# Interface edits in a minibinder against pyroglutamyl-peptidase I-like protein

## The starting design

The starting design was an 81-residue minibinder modelled against a pyroglutamyl-peptidase I-like protein from catfish (Siluroidei). All structures and binding effects were predicted by computation, and none was measured experimentally.

Target sequence: MDSCKPELIVVTGFGPFRQHLVNPSWEAVKGLKRMGLGDNIEIHIVEIPVCYSKAHQAIAELWHNLKPKVAIHVGIASGTKCIILEQTGKNSGYKDRDVCGICPADNCCIRGGAERLDSIIDMRSIAKHLKGLGLDVIYSRDAGRYLCDFVYYLSLNYGQRRAALIHVPACGSLASPERLVPQLQTIIQVMLCQLDTQRI

Starting binder sequence: MLTAEELVDMNEDEIAEILKENGAKFVRDRVLLDDQEVIRLTIIKNDEEKIVANYKLDDDEDEVKKELAEEIEIALKEFEQ

Co-folded model of the target and the binder:
């Protein structure tokens, strides 16, 4: 175990959007920072604006400057009661305007990039394990072609697929920080364990 | 095993029936994902649940069907493992 210096983990949430003066994903990420991920883990948190150009810059900068072991992105999914682990980021099909009224150039993340990038984290395996621990977690291969999917693809691209995207409920009992933050901690700890088994 | 080429010309009801014949449930919901309203398609088999699409009604139907067929093929292969 090479644990003499802390491993750096980046966790991101999103800034305000339309009807959300305070984005629940960012509140959860702040709560996670306060709770921690265990010994020898340093957590750096970033609030990503709901703006394609600024999000692109933020993701490129965090990978260039910080080079974390993994980047964990947190977004919201209303109308579901379970936490969703996203396996795949998609490059094209970004037709929805951000808060600045803009779509990305060519409606894509990276011109000429692969259409799909998968995390090196096996989300199906994680979801099955977490269900065995009593967490209501599912996995997904389509993150929805908006800011979360955009950020995820960029992070997978710049971080050699060492990224994850977690969609969390925006309402209901799981959306409260008291219930959500401990579950995020558990999920991320299990992800880190899988990465350590793969010897990344 | 069902392939994307077999699935691409099916509508959602046809997909639901062929998945049912293969022991899987096909679920359609309307949800908010990142504050965007989407139609979510989910496959459930052996108590395992995976999302295979989130699309909007104004998306190009042929592109949605092609991508859905590809994602279903991938999901079925994963279920066999």
């Amino acid at each position: 175990m090479d644990s003499c210096k802390p491993e750096l983990i980046v966790v991101t949430g999103f800034g305000p959007f339309r009807q959300h003066l305070v984005n629940p994903s960012w509140e959860a990420v702040k709560g996670l920072k306060r709770m921690g991920l265990g010994d020898n883990i340093e957590i750096h948190i970033v609030e990503i604006p709901v703006c394609y150009s600024k999000a692109h810059q933020a993701i490129a900068e965090l990978w260039h400057n910080l080079k974390p072991k993994v980047a964990i992105h947190v977004g919201i999914a209303s109308g579901t009661k379970c936490i969703i682990l996203e396996q795949t980021g998609k490059n094209s099909g970004y037709k929805d305007r951000d808060v600045c009224g803009i779509c990305p150039a060519d409606n894509c993340c990276i011109r000429g990039g692969a259409e799909r990038l998968d995390s090196i984290i096996d989300m199906r395996s994680i979801a099955k394990h977490l269900k065995g621990l009593g967490l209501d977690v599912i996995y997904s291969r389509d993150a929805g072609r908006y800011l979360c999917d955009f950020v995820y693809y960029l992070s997978l691209n710049y971080g050699q697929r060492r990224a994850a995207l977690i969609h969390v409920p925006a309402c209901g009992s799981l959306a409260s920080p008291e219930r959500l933050v401990p579950q995020l901690q558990t999920i991320i700890q299990v992800m880190l364990c899988q990465l350590d088994t793969q010897r990344i | 095993m069902l392939t994307a080429e077999e699935l691409v010309d099916m509508n959602e009801d046809e997909i639901a029936e062929i998945l049912k014949e293969n022991g899987a449930k096909f679920v359609r919901d309307r949800v908010l994902l990142d504050d965007q309203e989407v139609i979510r398609l989910t496959i459930i088999k052996n108590d395992e649940e995976k999302i295979v699409a989130n699309y909007k009604l104004d998306d190009d139907e042929d592109e949605v069907k092609k991508e859905l067929a590809e994602e279903i093929e991938i999901a079925l292969k994963e279920f066999e493992q």

The binder's third strand lay along a target strand, where binder Ile51 formed backbone hydrogen bonds with target Tyr139 and Arg141. Binder residues 32–36, around the turn between the first two strands, reached target Phe17, Ser78, Tyr146 and Cys148. Glutamates on the binder's third helix faced a basic patch comprising target Lys90, Arg116, Arg141 and Arg145.

Each candidate was made by editing the template, meaning the best binder so far.

## The third strand and its flanking contacts

The first candidate carried A53S/K56E/D58P/E67K. Binder Lys56 and Glu67 had formed salt bridges with target Asp96 and Arg145, respectively, while Ala53 had grazed target Asp142 and Asp58 target Lys95. Predicted binding after these edits was far worse than that of the template. No reliable pose emerged. The charge reversals may have turned attraction into repulsion, although no edit was isolated.

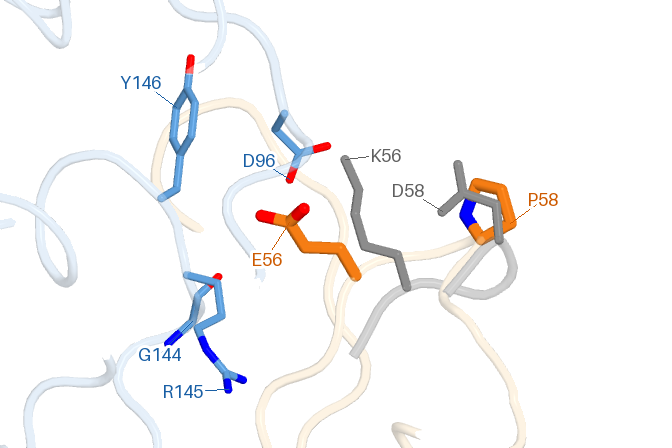
K56E/D58P overlaid on the template's pose, with old side chains in gray, new ones in orange, and target Asp96, Gly144, Arg145 and Tyr146 in blue. Dashes in these pictures mark polar contacts in a single prediction; only those that persist from model to model count as bonds in the text.

D58N neutralized the binder loop aspartate that had brushed target Lys95. Binding was expected to stay about level with the template, which was retained. Binder Asn58 made no persistent contact, and the hydrogen bond from binder Lys50 to target Tyr139 disappeared. The charge at position 58 apparently mattered little.

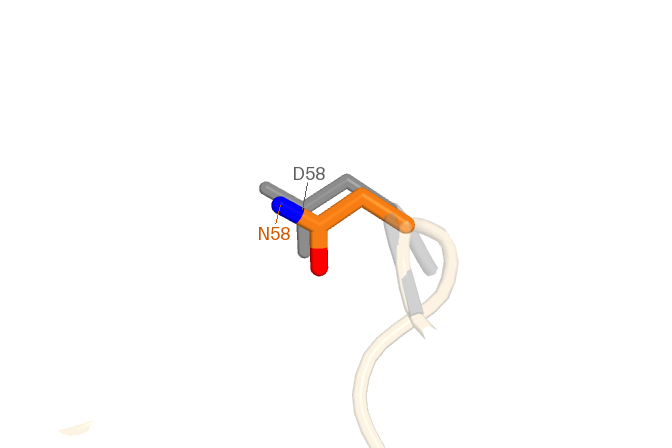
D58N, with no target residue near enough to be drawn.

V31Y placed an aromatic ring on the first strand, where the valine had lightly touched target Ser78 and Gly79. The modelled interaction lost much of its strength against the template. The candidate could not be placed with confidence. Valine favors strand conformations, so its role may have been to shape the binder.

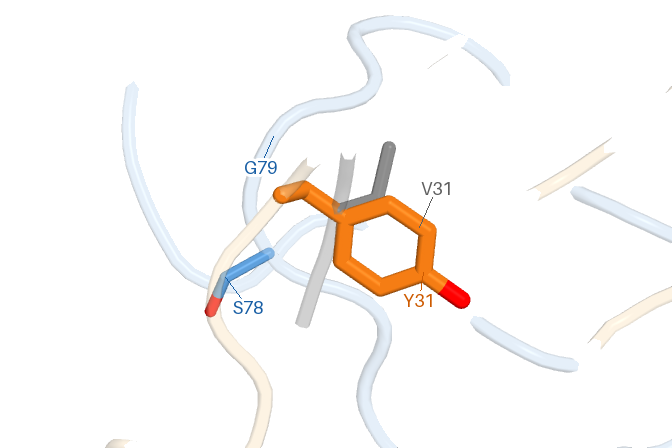
V31Y overlaid on the template's pose, beside target Ser78 and Gly79.

E71G removed a third-helix side chain that had formed salt bridges with target Lys90, Arg116 and Arg141. Binding after this edit was predicted to be worse than the template's. The pose was uncertain. Glycine offered no charge to the basic patch and may also have loosened the helix.

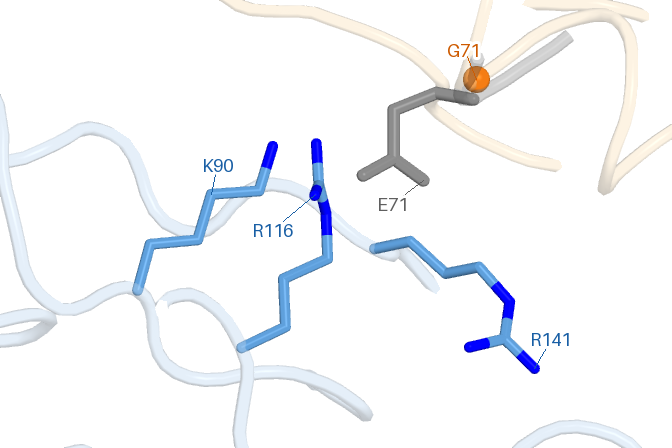
E71G with target Lys90, Arg116 and Arg141.

E49N shortened and neutralized a third-strand residue that had rested against target Ile138. With this edit, binding was expected to decrease sharply relative to the template. No dependable pose was found. Asparagine may have suited the strand poorly, but the original contact alone did not explain so large an effect.

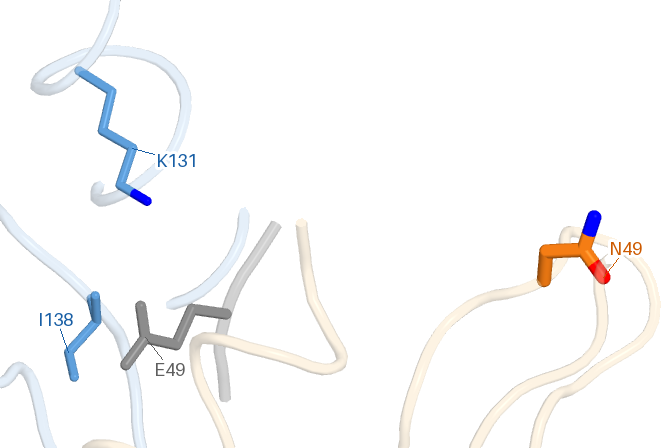
E49N overlaid on the template's pose, near target Lys131 and Ile138.

V31F/L33V/E71D/E78D altered the first strand and third helix. Binder Val31 had skirted target Ser78, and Leu33 had packed against target Ala77 and His167. Binder Glu71 had engaged the basic patch, and Glu78 target Arg124, Tyr139 and Arg141. The computed interaction was much weaker than the template's. Its geometry remained unresolved. The shorter acids may have fallen short of their partners, though the strand edits could equally have been responsible.

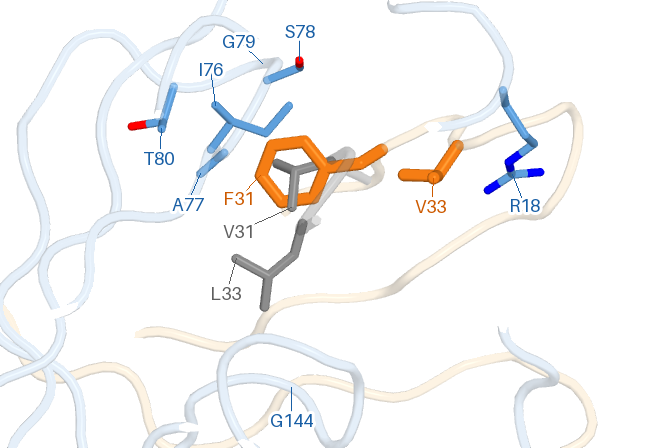
V31F/L33V overlaid on the template's pose, with target residues including Ile76, Ala77, Ser78 and Gly79.

The next candidate combined D47E/K50R/E71H/F79M. Binder Lys50 had hydrogen-bonded to target Tyr139 near the like-charged target Arg124, and binder Glu71 had paired with the basic patch. Binder Asp47 and Phe79 had only grazed target Lys131 and Arg124, respectively. Predicted binding was far poorer than that of the template. No confident placement was obtained. Loss of the acid at position 71 was one plausible contributor.

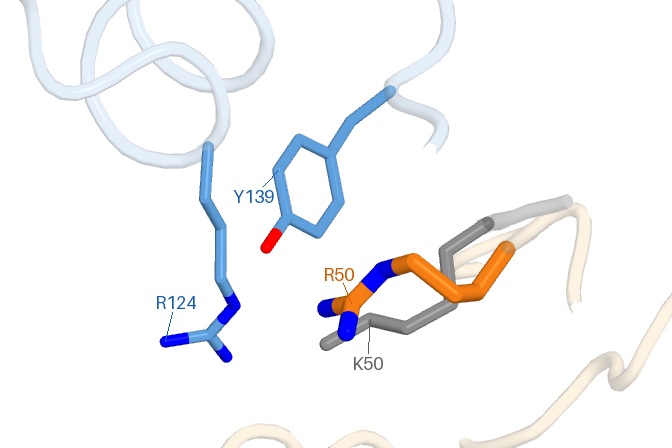
K50R with target Arg124 and Tyr139.

V31N put a small polar residue in place of the valine bordering target Ser78 and Gly79. Binding was expected to fall far below the template's. The candidate had no trustworthy pose. Since both tyrosine and asparagine fared badly, bulk alone was an unlikely explanation, and valine's branched, nonpolar shape probably supported the strand.

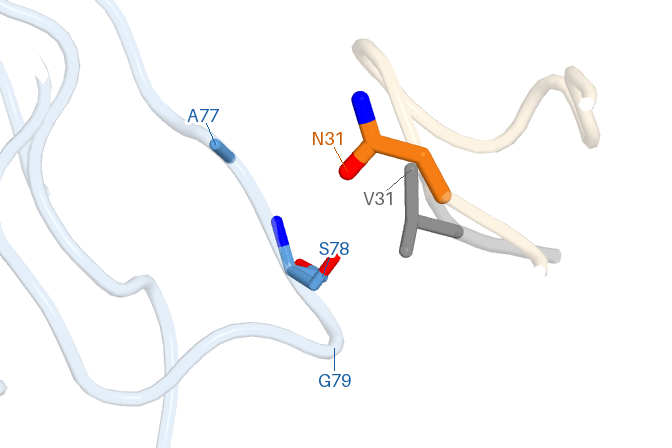
V31N overlaid on the template's pose, beside target Ala77, Ser78 and Gly79.

Q36W/V52K/N54Y/E78W introduced larger side chains across the interface. Binder Gln36 had leaned on target Tyr146, while binder Val52 had brushed target Asp142 and binder Asn54 had hydrogen-bonded to it. Binder Glu78 had bonded with target Arg124, Tyr139 and Arg141. The modelled interaction weakened greatly against the template. New contacts could not be assigned. Aromatic rings may have disrupted the polar pairings, but the edits' effects were inseparable.

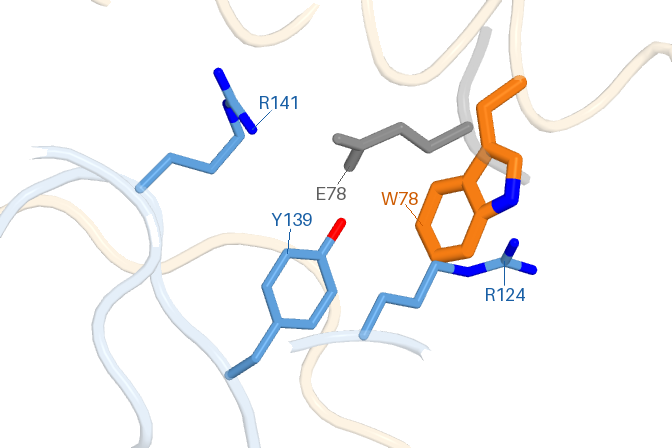
E78W overlaid on the template's pose, with target Arg124, Tyr139 and Arg141.

## The binder's loops and adjoining residues

L57E placed an acid in the loop after the third strand, where the leucine had made no lasting target contact. Binding after L57E was predicted to be far better than that of the template, and this candidate became the new template. Binder Glu57 made no lasting contact either. Elsewhere, binder Glu49 gained a backbone hydrogen bond with target Tyr139, and binder Lys50 moved against target Arg141. Binder Leu32 and Asp34 lost backbone bonds to the target, and Leu33 left target His167. Replacing a possibly exposed leucine may have favored a different loop conformation, but the contacts did not clearly explain the gain.

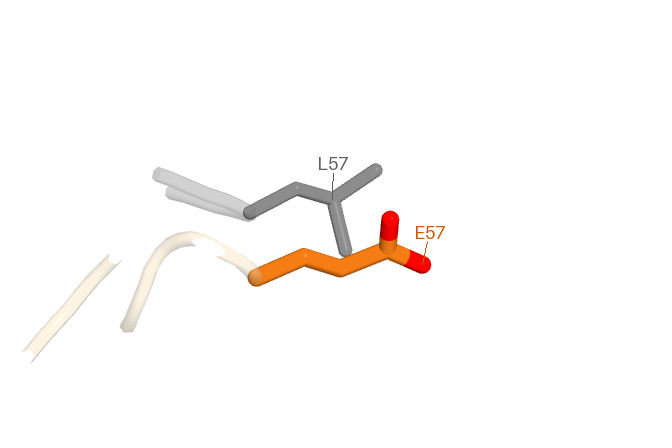
L57E, with no target residue near enough to be drawn.

D34E/Q36F/E67N/F79L followed. In the template, binder Asp34 had packed against target Tyr146, Gln36 had grazed target Asp96, Glu67 had formed a salt bridge with target Arg145 near target Glu115, and Phe79 had lacked a steady partner. With these edits, binding was expected to increase relative to the template, and all four were carried forward. Binder Glu34 lay against target Tyr146 and Cys148, and binder Phe36 against target Asp96 and Tyr146. Binder Asn67 only brushed target Arg145, Leu79 stayed clear, and Leu32 gained a backbone bond with target Gly79. Fuller packing around target Tyr146 may have helped, although no single edit could be credited.

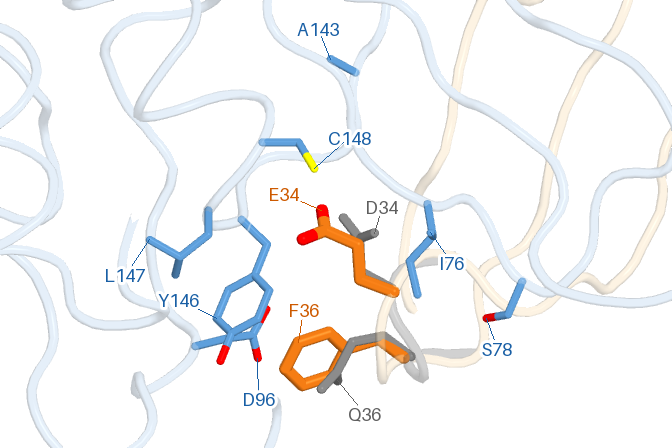
D34E/Q36F with target residues including Asp96, Tyr146 and Cys148.

E48Y replaced a third-strand glutamate that had formed a salt bridge with target Arg124 and a hydrogen bond with target Tyr139. The predicted interaction lost strength against the template. Binder Tyr48 kept only the packing against target Arg124. A new salt bridge between binder Glu49 and target Lys131 apparently did not make up for the lost polar contacts.

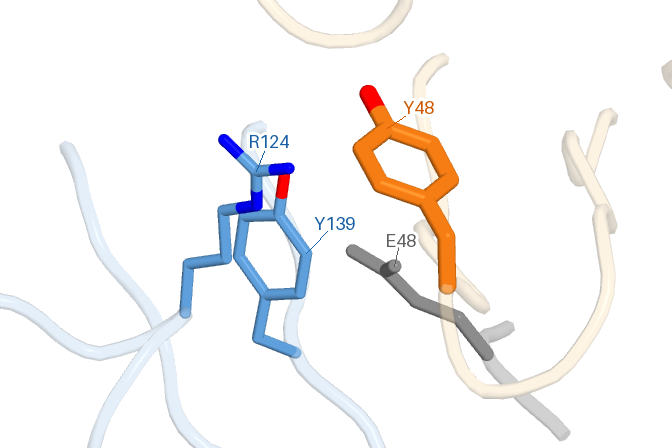
E48Y with target Arg124 and Tyr139.

E34F/I51T/K56H/D60Y altered loops and the third strand. Binder Glu34 had contacted target Tyr146 and Cys148, and Ile51 had nestled against target Ile84, Ile138 and Ser140. Binder Lys56 had paired with target Asp96, while Asp60 had skimmed target Lys95. Computed binding was far worse than the template's. No reliable complex resulted. Reduced nonpolar packing at position 51, crowding at 34 and a lost salt bridge at 56 were all possible causes.

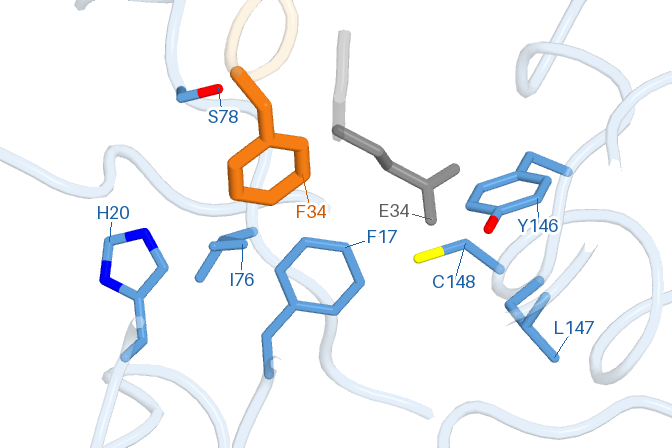
E34F overlaid on the template's pose, with target residues including Phe17, His20, Tyr146 and Cys148.

## Positions facing the target's basic residues

E48D shortened the binder acid that had engaged target Arg124 and Tyr139. Binding was expected to remain roughly level with the template, and the edit was not adopted. Binder Asp48 retained only the salt bridge with target Arg124. Together with E48Y, this suggested that charge mattered more here than packing.

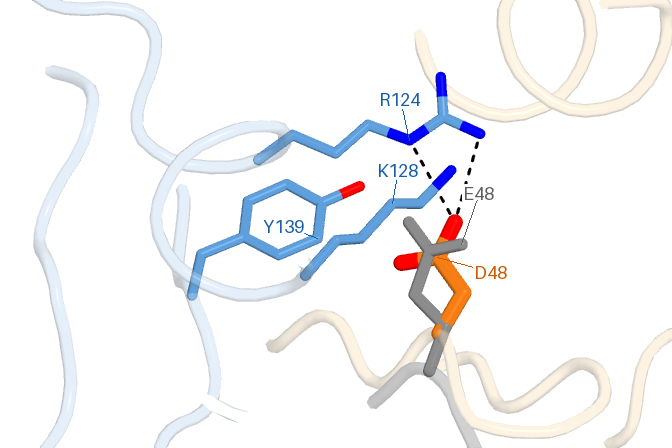
E48D with target Arg124, Lys128 and Tyr139.

D60A removed a loop carboxylate that had made marginal contact with target Lys95. The modelled interaction kept about the strength of the template, which stayed unchanged. Binder Ala60 touched the same lysine just as lightly, consistent with a peripheral role.

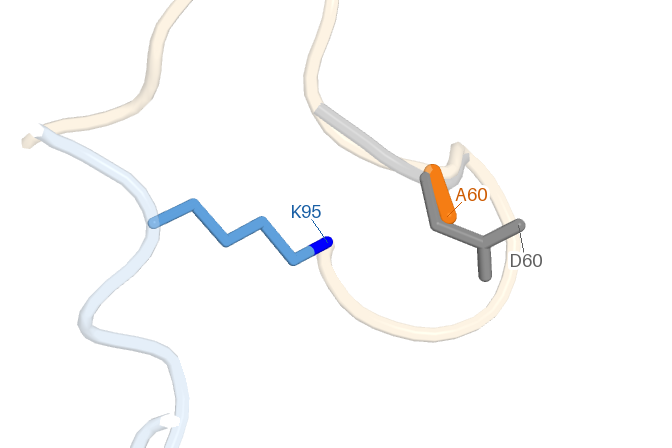
D60A with target Lys95.

E71L put a nonpolar residue in place of the glutamate that formed salt bridges with target Lys90 and Arg141 in this template. Predicted binding after E71L was worse than that of the template. Binder Leu71 packed against target Arg116 and Arg141, and hydrogen bonds appeared elsewhere, but the salt bridges were gone. Because helix-favoring leucine fell short, as glycine had, the missing charge was the likeliest shared cause.

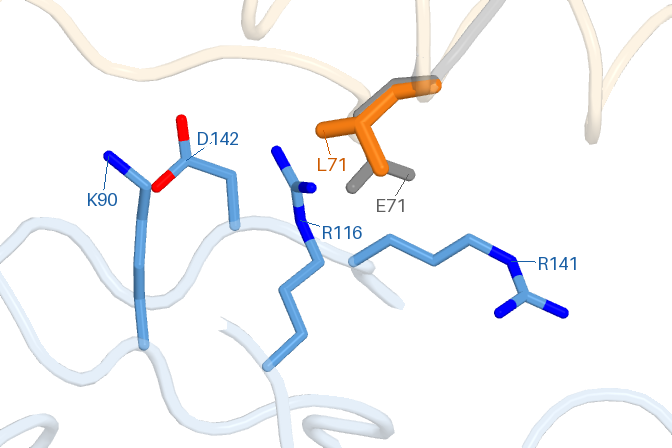
E71L with target Lys90, Arg116, Arg141 and Asp142.

K50I replaced a third-strand lysine that had lain against target Tyr139 and Arg141, close to the arginine's positive charge. With this edit, binding was expected to increase relative to the template, and it was kept. Binder Ile50 preserved that packing, probably without the repulsion and with a shape suited to a strand. Binder Leu33 regained target His167 and binder Asn67 hydrogen-bonded to target Lys90 and Asp142, while binder Glu49 lost its contacts with target Ile138 and Tyr139.

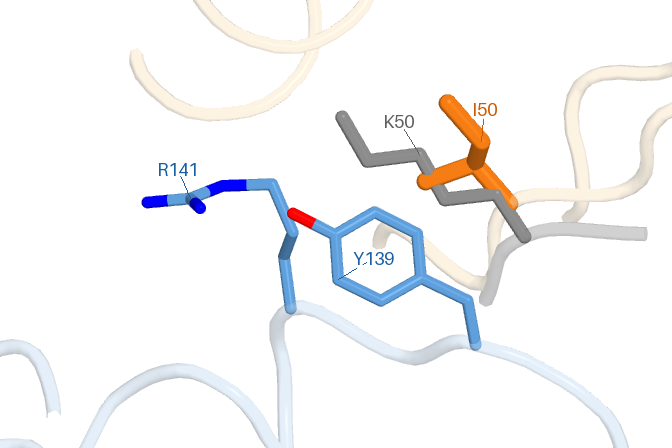
K50I with target Tyr139 and Arg141.

## The interface as a whole

The best design carried D34E/Q36F/K50I/L57E/E67N/F79L. It was predicted to bind far better than the starting design, with a confidently modelled interface.

Final binder sequence: MLTAEELVDMNEDEIAEILKENGAKFVRDRVLLEDFEVIRLTIIKNDEEIIVANYKEDDDEDEVKKNLAEEIEIALKELEQ

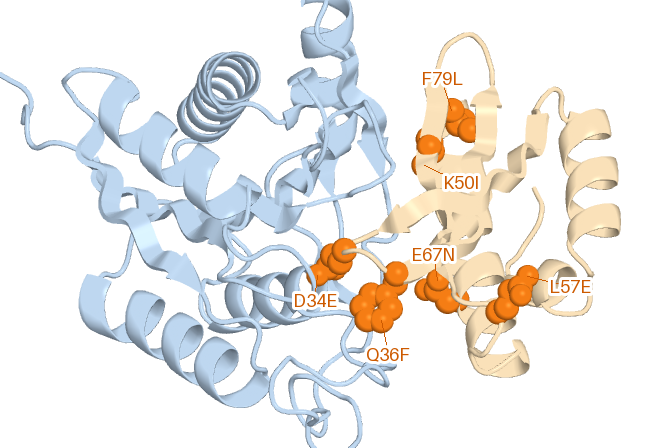
The final complex, with the target in pale blue, the binder in pale orange and side chains that differ from the start as orange spheres.

The predictions favored a binder strand paired with target residues 139–142. In the best design, this strand supplied nonpolar Ile51 against target Ile84 and Ile138, uncharged Ile50 against target Tyr139 and Arg141, and hydrogen-bonding Asn54 beside target Asp142. Acids suited the surrounding basic surface, most clearly glutamate at binder position 71 and either glutamate or aspartate at 48. Binder Glu70, Glu78 and Lys56 also formed salt bridges, though none was tested alone. At the turn, binder Leu33 packed against target Ala77 and His167, while binder Glu34 and aromatic Phe36, favored only as part of a group, covered target Tyr146.

The predictions also favored Val31, Glu49 and Glu57 in the binder, despite their having little or no target contact in the final model. They argued against removing the acids at binder positions 48 and 71, placing a positive charge at 50 beside target Arg141, or assuming that a residue with few contacts could be changed freely.